User: Which surface does this nanobody cover on its target, a DUF2533 domain-containing protein from Bacillales?

Target sequence, possibly one domain of the protein: MSVHHALTEHAKKLNTRITRFLELDAKREAFIEEALSLSKAGKAFSTEKINEVTEEINQLARQGIVPSRKLVTAEMVEEYAGRTK

Starting nanobody: QVQLVESGGGLVQAGGSLRLSCAASGLFLAFAAVAWFRRAPGKEREFVAAINVRSGRRYYADSVKGRFTISRDHAKNTVSLQMNSLRPEDTAVYYCAADLFGDYLSHDREDAYDYWGQGTRVTVSA

In silico complex, binder last:
Amino acid sequence: MSVHHALTEHAKKLNTRITRFLELDAKREAFIEEALSLSKAGKAFSTEKINEVTEEINQLARQGIVPSRKLVTAEMVEEYAGRTK
Amino acid sequence: QVQLVESGGGLVQAGGSLRLSCAASGLFLAFAAVAWFRRAPGKEREFVAAINVRSGRRYYADSVKGRFTISRDHAKNTVSLQMNSLRPEDTAVYYCAADLFGDYLSHDREDAYDYWGQGTRVTVSA
Repeated sequence: MSVHHALTEHAKKLNTRITRFLELDAKREAFIEEALSLSKAGKAFSTEKINEVTEEINQLARQGIVPSRKLVTAEMVEEYAGRTK
Repeated sequence: QVQLVESGGGLVQAGGSLRLSCAASGLFLAFAAVAWFRRAPGKEREFVAAINVRSGRRYYADSVKGRFTISRDHAKNTVSLQMNSLRPEDTAVYYCAADLFGDYLSHDREDAYDYWGQGTRVTVSA
């Protein structure tokens, strides 16, 4: 295995990590907005999908380069929905 | 060394406009939430506007909605606040703040932000 092959494989790993983070972070944002919409409408919601994605992001963040995200509780969603319109 | 530096403050007449800029060094804003807060004399610091730099999602205090626009420039690693239709009650020191973790549910809370600029003064005369 050549030095050029090893460097190319390292670059692919970094690019894959960043690309995956962007996908996960956008997905997390969409689930948060869904939960907020339900909360503002007085409907039942769950943070389970949000936090499954958050945990995936945080596993990825342990490898470096990309940031971690906070877990979201139902209380955080309800509190935010109550002070925003 | 991480720094946020505000610029663009000054004196303007009511109805006028100013554009504030927040430049970051030693800090990538690409994944961050960035906010503007302001403190009028004798008052507590209050939320003005925020942006999630990755997604471009924007948030505004009710008092500035429709008059102020927050925007990002990825290439310059900056965030700007365009302030139109300024009123005397907009007189304050304006601070840029950054949260590297980009948490939306606390964008309007001072305690969400770890990095703060020194502020730029805006005075709106009647």

Advisor: It covers two helical stretches and a loop between them, a surface that mixes charged and hydrophobic side chains. All structures and effects here are computed, and none is confirmed by experiment. Numbering runs sequentially along each chain, without an antibody scheme. Each candidate is compared with the parent sequence, meaning the best design up to that point.

User: What does Phe101Gln do in CDR3?

Advisor: Predicted affinity rises sharply. Phe101 has a backbone hydrogen bond to target Arg69, whereas Gln101 bonds backbone to backbone with target Lys70. The binder's Leu100 and Gly102 gain backbone hydrogen bonds to target Arg69 and Arg28, respectively. Its Arg54 also bonds to the backbone of target Asp25 and no longer sits near the like charge of Arg69. With so much backbone involved, the benefit probably comes from a better seated loop. This candidate becomes the parent sequence.

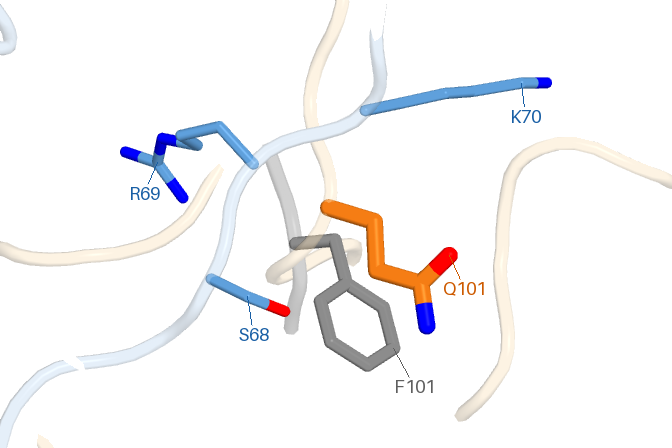
Phe101Gln beside target Ser68, Arg69 and Lys70, with the old side chain in gray, the new one in orange and target residues in blue. Each close-up shows one of several predicted models, with close polar atoms joined by dashes; the text goes by what most predictions agree on, which may be fewer bonds.

User: How does Ala30Leu fare in CDR1?

Advisor: The predicted effect is positive. Alanine has no steady contact with the target, while leucine reaches target Leu22. Two hydrophobic side chains can shield each other from water, which may account for the gain. The substitution is carried forward.

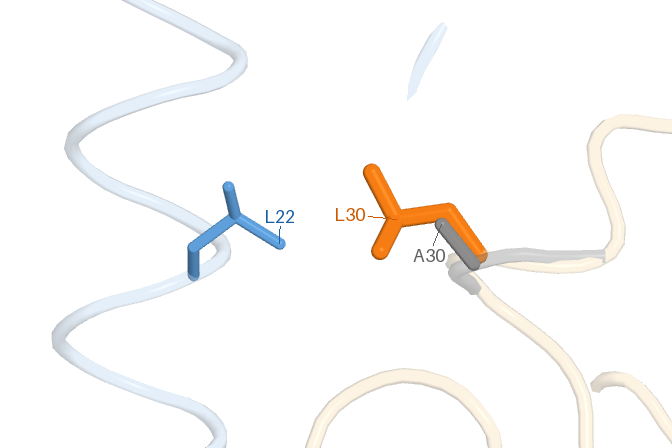
Ala30Leu beside target Leu22.

User: And Tyr59Glu in CDR2?

Advisor: Predicted affinity falls. Tyrosine only grazes target Glu33 and Tyr80, whereas glutamate lies against Tyr80 and hydrogen bonds to it. However, the binder's His107 loses both its hydrogen bond and its packing with that ring. The new contact seems to displace a more useful one, and Tyr59 stays.

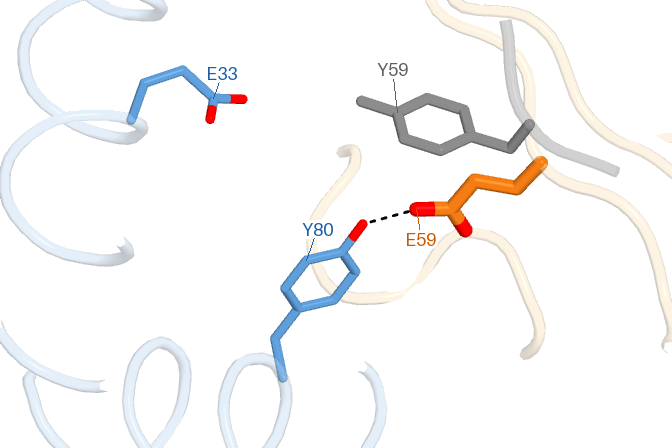
Tyr59Glu with target Glu33 and Tyr80.

User: What happens with Leu105Phe in CDR3?

Advisor: Predicted affinity is about unchanged. Both side chains nestle against target Ile32, Met76, Val77 and Tyr80, and the backbone bond to target Arg83 persists. The ring trades target Leu36 for Val72, while the binder loses hydrogen bonds from Ser55 and His107 and some packing from Arg57. This hydrophobic patch appears to accept the larger residue without net benefit, so leucine remains.

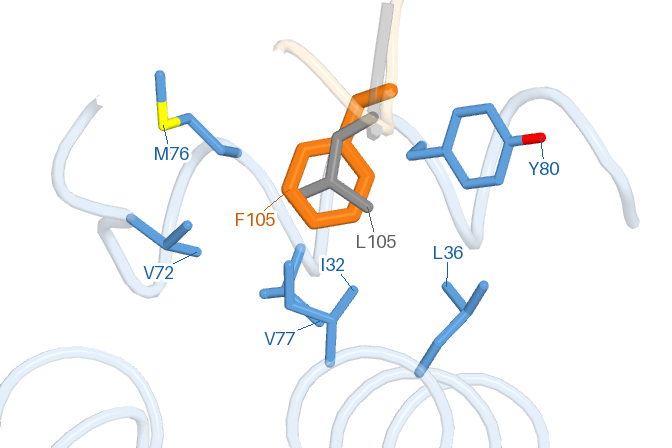
Leu105Phe among target Ile32, Leu36, Val72, Met76, Val77 and Tyr80.

User: What about Leu30Glu, back in CDR1?

Advisor: The predicted effect is roughly neutral. Glutamate gives up most of leucine's contact with target Leu22, so that packing cannot be the whole reason leucine outranks alanine. The contacts do not explain why glutamate does as well. The parent sequence keeps Leu30.

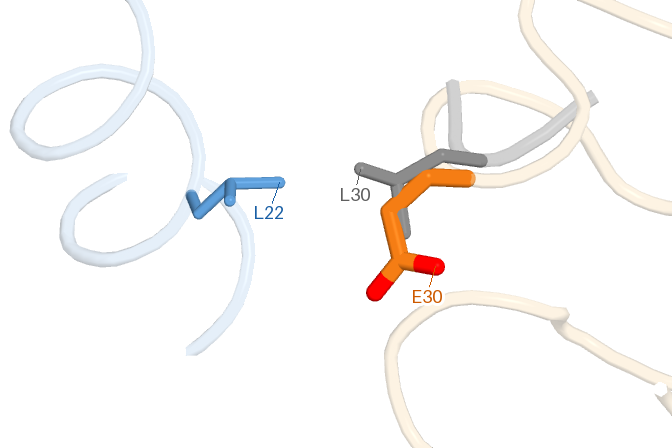
Leu30Glu next to target Leu22.

User: How does Asp108Leu in CDR3 compare?

Advisor: Predicted affinity falls steeply. Aspartate forms a salt bridge with target Arg83, which the uncharged leucine hardly reaches. The binder's Arg54 and His107 also lose hydrogen bonds, though its Leu105 picks up target Val72. The missing charge pair is the likeliest cause, and Asp108 is retained.

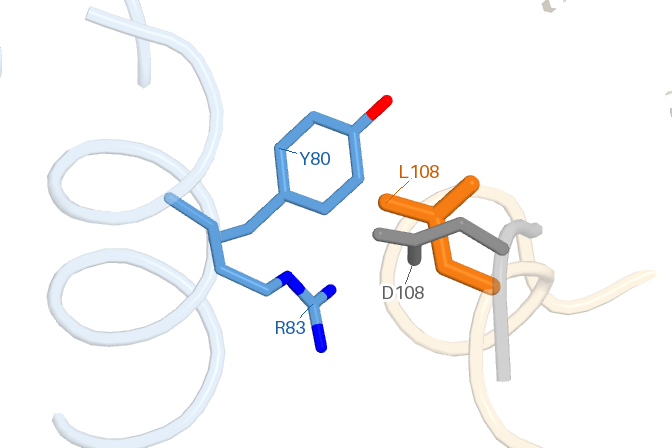
Asp108Leu with target Tyr80 and Arg83.

User: What comes of Leu100His in the same loop?

Advisor: Its predicted effect is negative. Histidine keeps the backbone bond to target Arg69 and adds packing against target Pro67. But binder Gln101 switches its backbone bond from target Lys70 to Arg69, and binder Gly102 loses its bond to target Arg28. Farther away, target Lys85 pairs with binder Asp62 while nearing the like charge of binder Lys65. Disturbing the CDR3 backbone plausibly outweighs the additions, and Leu100 stays.

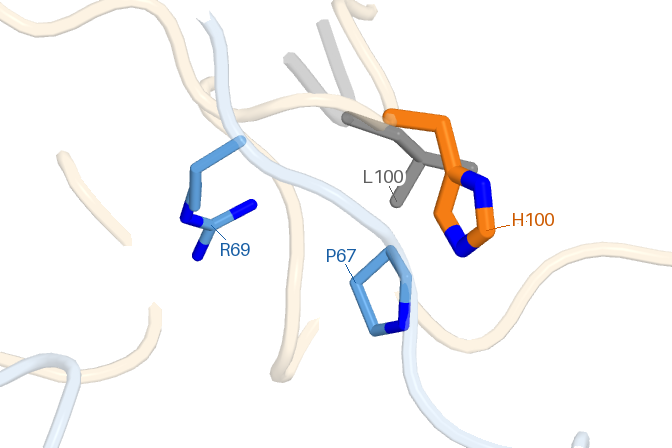
Leu100His beside target Pro67 and Arg69.

User: And Phe31Tyr in CDR1?

Advisor: Predicted affinity falls with this candidate. Phenylalanine sits among target Ile18, Phe21, Val66 and Pro67. Tyrosine holds the backbone bond to target Arg69 but loses Ile18 and Val66, suggesting that its polar hydroxyl fits this hydrophobic site poorly. Phe31 is kept.

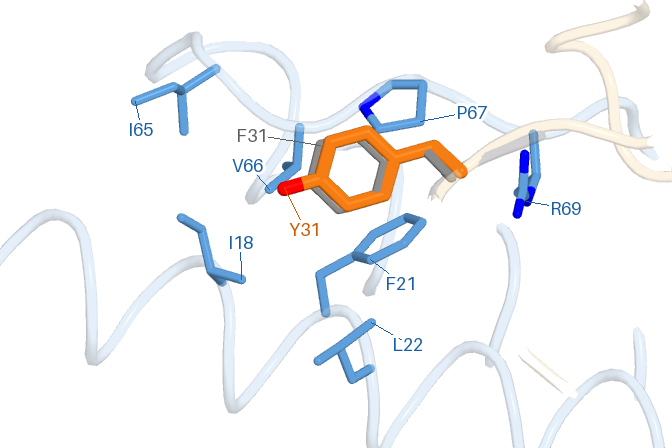
Phe31Tyr among target Ile18, Phe21, Val66, Pro67 and their neighbors.

User: What does Tyr104Leu do in CDR3?

Advisor: It leaves predicted affinity about level. Tyrosine rests against target Glu29, Ile32, Glu33 and Leu36 and hydrogen bonds to Glu33. Leucine retains only the packing with Glu29 and Ile32, which may therefore be the part that matters. The parent sequence keeps tyrosine.

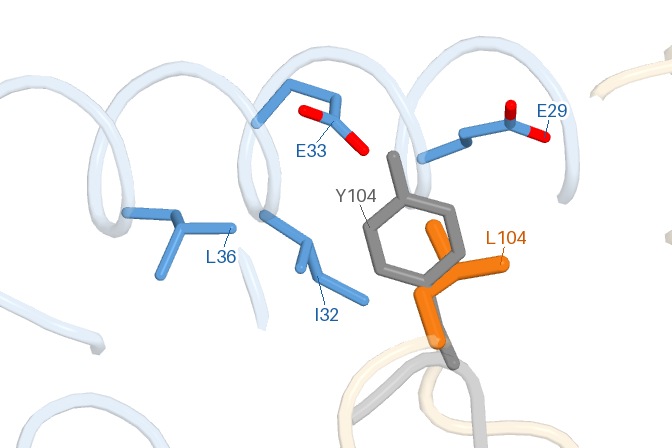
Tyr104Leu with target Glu29, Ile32, Glu33 and Leu36.

User: How does Ser55Thr fare in CDR2?

Advisor: The predicted effect is strongly negative. Serine hydrogen bonds to target Glu29, while threonine scarcely meets it. The binder's Arg57 also loses its salbridge partner Glu29 and its packing against target Glu33. Threonine still has a hydroxyl, so its extra methyl group probably upsets the local geometry. Serine stays.

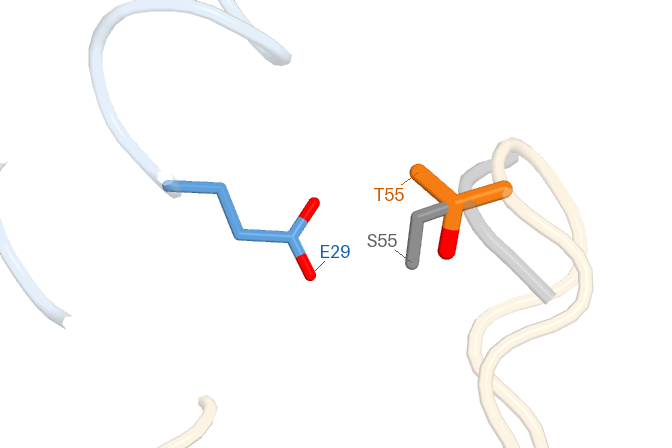
Ser55Thr beside target Glu29.

User: What about its neighbor, with Arg54Tyr?

Advisor: Predicted affinity falls a long way. Arginine lies along target Leu22, Asp25 and Ala26 and forms salt bridges with Asp25 and Glu29. Tyrosine keeps the Leu22 contact and hydrogen bonds to both acids and target Arg69, but has no charge. Although CDR3 gains contacts, binder Leu30 loses its packing, and binder Phe31 and Ser55 lose hydrogen bonds. The rigid ring may be unsettling both CDR1 and CDR2, and the candidate is set aside.

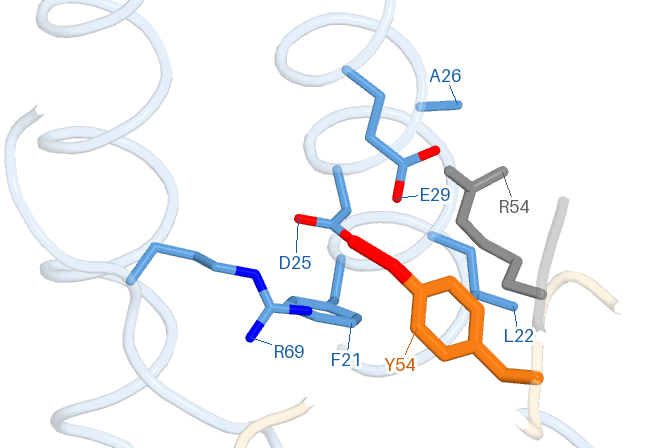
Arg54Tyr with target Leu22, Asp25, Glu29, Arg69 and nearby residues.

User: And Ser55Tyr?

Advisor: Here the predicted effect is large and negative. The prediction cannot place this candidate on the target with confidence, so its contacts cannot be read. A bulky ring may simply not fit where serine bonds to target Glu29. The parent sequence is unchanged.

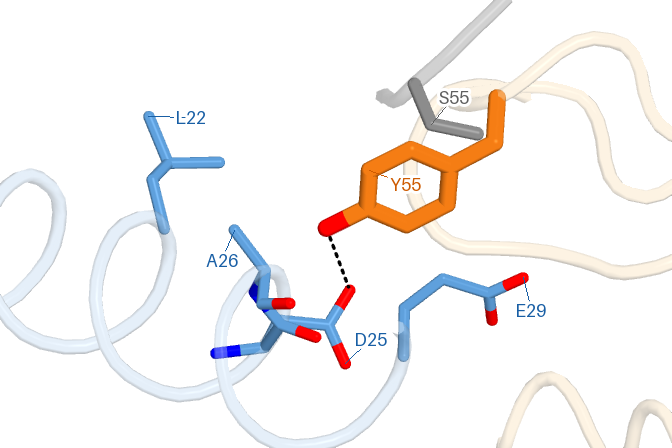
Ser55Tyr with target Leu22, Asp25, Ala26 and Glu29.

User: What happens with Arg109Trp in CDR3?

Advisor: Predicted affinity falls markedly. Arginine forms a salt bridge with target Glu79, despite lying against the positive target Arg83. Tryptophan touches both but cannot pair charges. Binder Leu105 also loses its backbone bond to Arg83, and binder Arg57 its packing with target Glu33. These losses apparently exceed any relief from repulsion, so Arg109 remains.

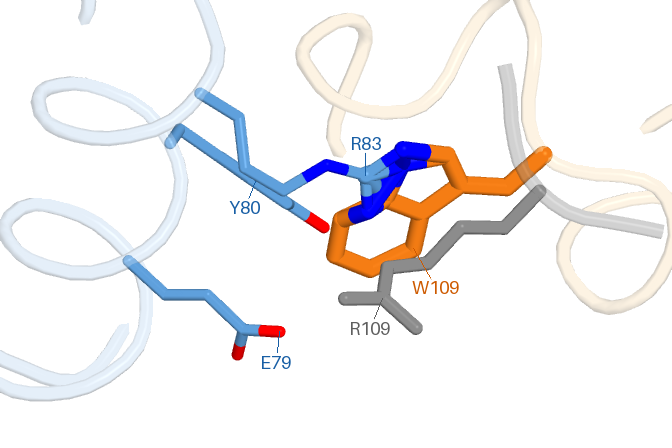
Arg109Trp beside target Glu79, Tyr80 and Arg83.

User: How does Asp103Asn in CDR3 compare?

Advisor: Predicted affinity rises. Aspartate has a salt bridge with target Lys70, while the similarly sized, neutral asparagine only brushes it, so the contacts do not explain the gain. One possibility is that drawing this charge out of water costs more than the pairing returns. Asn103 joins the parent sequence.

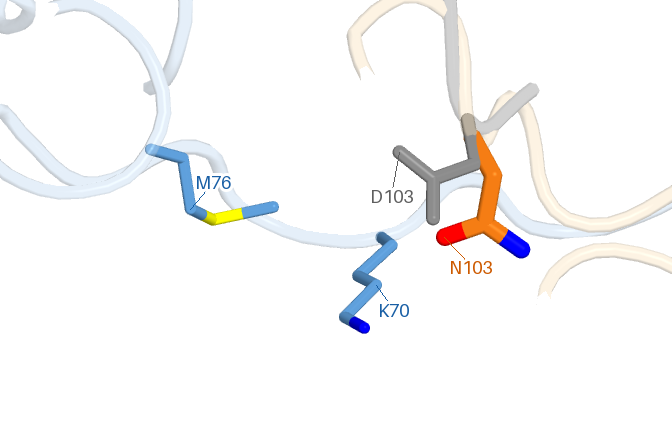
Asp103Asn with target Lys70 and Met76.

User: What does Ser55Thr do in this new parent sequence?

Advisor: The predicted effect is negative again, though less severe. Target Glu29 once more loses its hydrogen bond from binder position 55 and its salt bridge with binder Arg57. The binder's Leu30 and Phe31 also come away from target Leu22. A loss in both backgrounds supports the idea that branching fits badly here, and serine is retained.

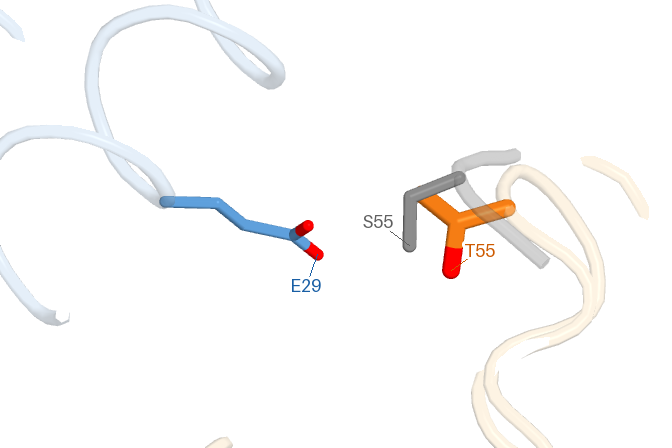
Ser55Thr next to target Glu29.

User: And Ser55Met?

Advisor: Predicted affinity falls. Methionine leans on target Glu29 without replacing serine's hydrogen bond, and binder Arg57 again loses its salt bridge to that acid. Methionine is unbranched, so the broader need seems to be a small side chain with a well placed hydroxyl. Ser55 stays.

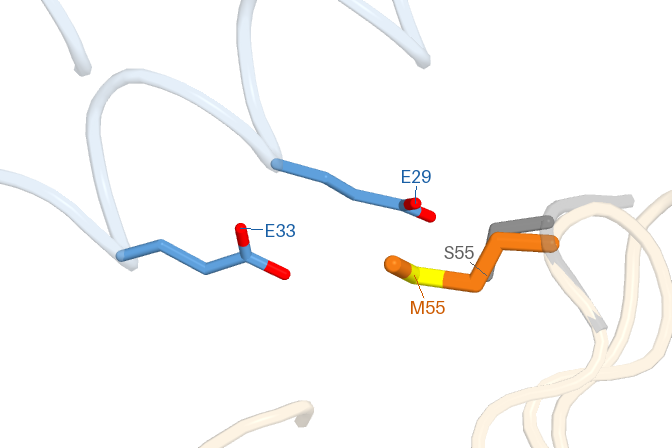
Ser55Met with target Glu29 and Glu33.

User: What comes of Arg54Asn?

Advisor: There is little change in predicted affinity. Asparagine gives up the salt bridges to target Asp25 and Glu29, but stays against target Leu22 and hydrogen bonds to its backbone. A compact polar residue can apparently compensate, so lost charge alone is unlikely to explain the tyrosine result. The parent sequence keeps arginine.

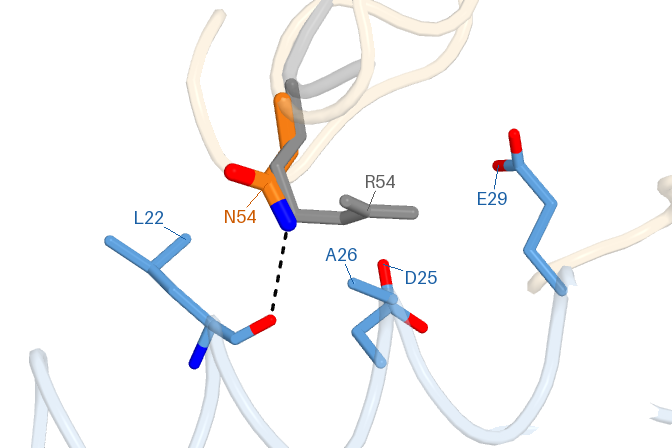
Arg54Asn beside target Leu22, Asp25, Ala26 and Glu29.

User: How does Arg57Asn fare, also in CDR2?

Advisor: The predicted effect is about neutral. Arginine's salt bridges to target Glu29 and Glu33, along with its packing against Glu33, give way to a hydrogen bond to Glu29. A polar link to this acidic helix may be enough. The substitution is not carried forward.

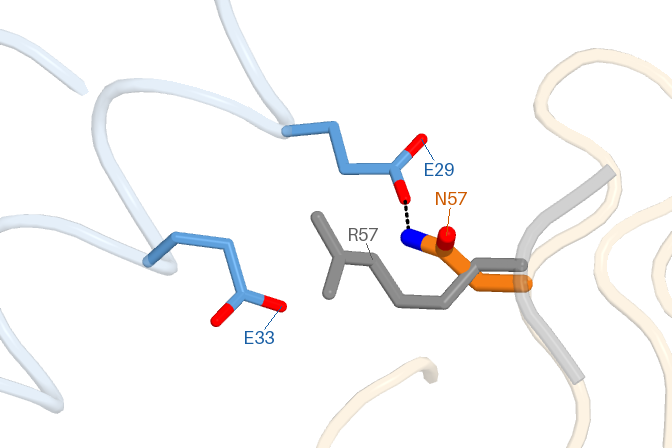
Arg57Asn with target Glu29 and Glu33.

User: What about Arg54Leu?

Advisor: Predicted affinity falls. Leucine preserves packing with target Leu22 and Asp25, and binder Asn52 gains a hydrogen bond to target Glu29. Yet leucine offers neither arginine's salt bridges nor asparagine's bond to the target backbone, which suggests that packing alone is insufficient here. Arg54 remains.

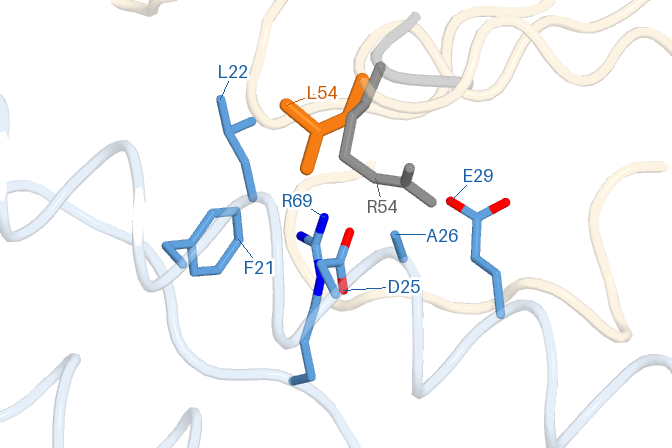
Arg54Leu among target Leu22, Asp25, Ala26, Glu29 and nearby residues.

User: Which candidate ranks highest overall?

Advisor: It is Ala30Leu/Phe101Gln/Asp103Asn, with predicted affinity far above the start and a confidently modelled interface.

Its sequence is: QVQLVESGGGLVQAGGSLRLSCAASGLFLLFAAVAWFRRAPGKEREFVAAINVRSGRRYYADSVKGRFTISRDHAKNTVSLQMNSLRPEDTAVYYCAADLQGNYLSHDREDAYDYWGQGTRVTVSA

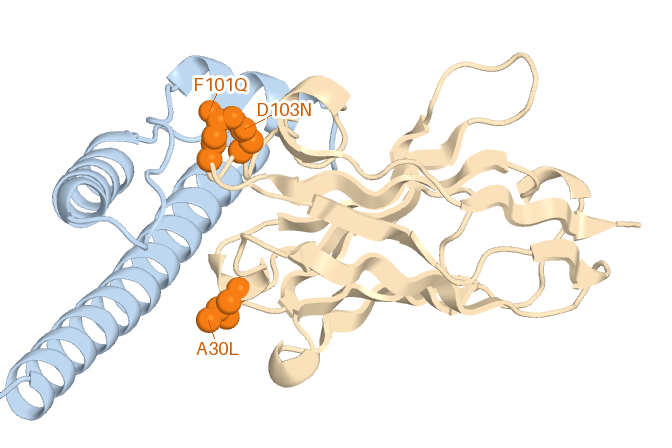
The whole final complex, with the target in pale blue, the binder in pale orange and the side chains that differ from the start as orange spheres.

User: What does this target want from a binder?

Advisor: The predictions favor a CDR3 whose backbone bonds to target Arg28, Arg69 and Lys70, as it does with Leu100, Gln101 and Gly102, and they prefer neutral asparagine to aspartate at binder position 103. Hydrophobic contact comes from binder Phe31 near target Phe21 and Pro67, and from leucine or phenylalanine at binder position 105 between target Ile32 and Tyr80. Binder position 104 accepts tyrosine or leucine. At position 30, leucine outranks alanine, and glutamate does about as well as leucine.

Facing the target's acidic helix, they favor a small serine at binder position 55, flanked by arginine or asparagine at 54 and 57, though each asparagine is assessed only singly. Near target Glu79 and Arg83, they favor the binder's charged Asp108 and Arg109 over the hydrophobic replacements tried, even though Arg109 lacks its salt bridge in the final model.

The binder substitutions to avoid, by these predictions, are larger residues at 55, tyrosine or leucine at 54, tyrosine at 31, and those such as Tyr59Glu and Leu100His that gain a contact while other residues lose theirs.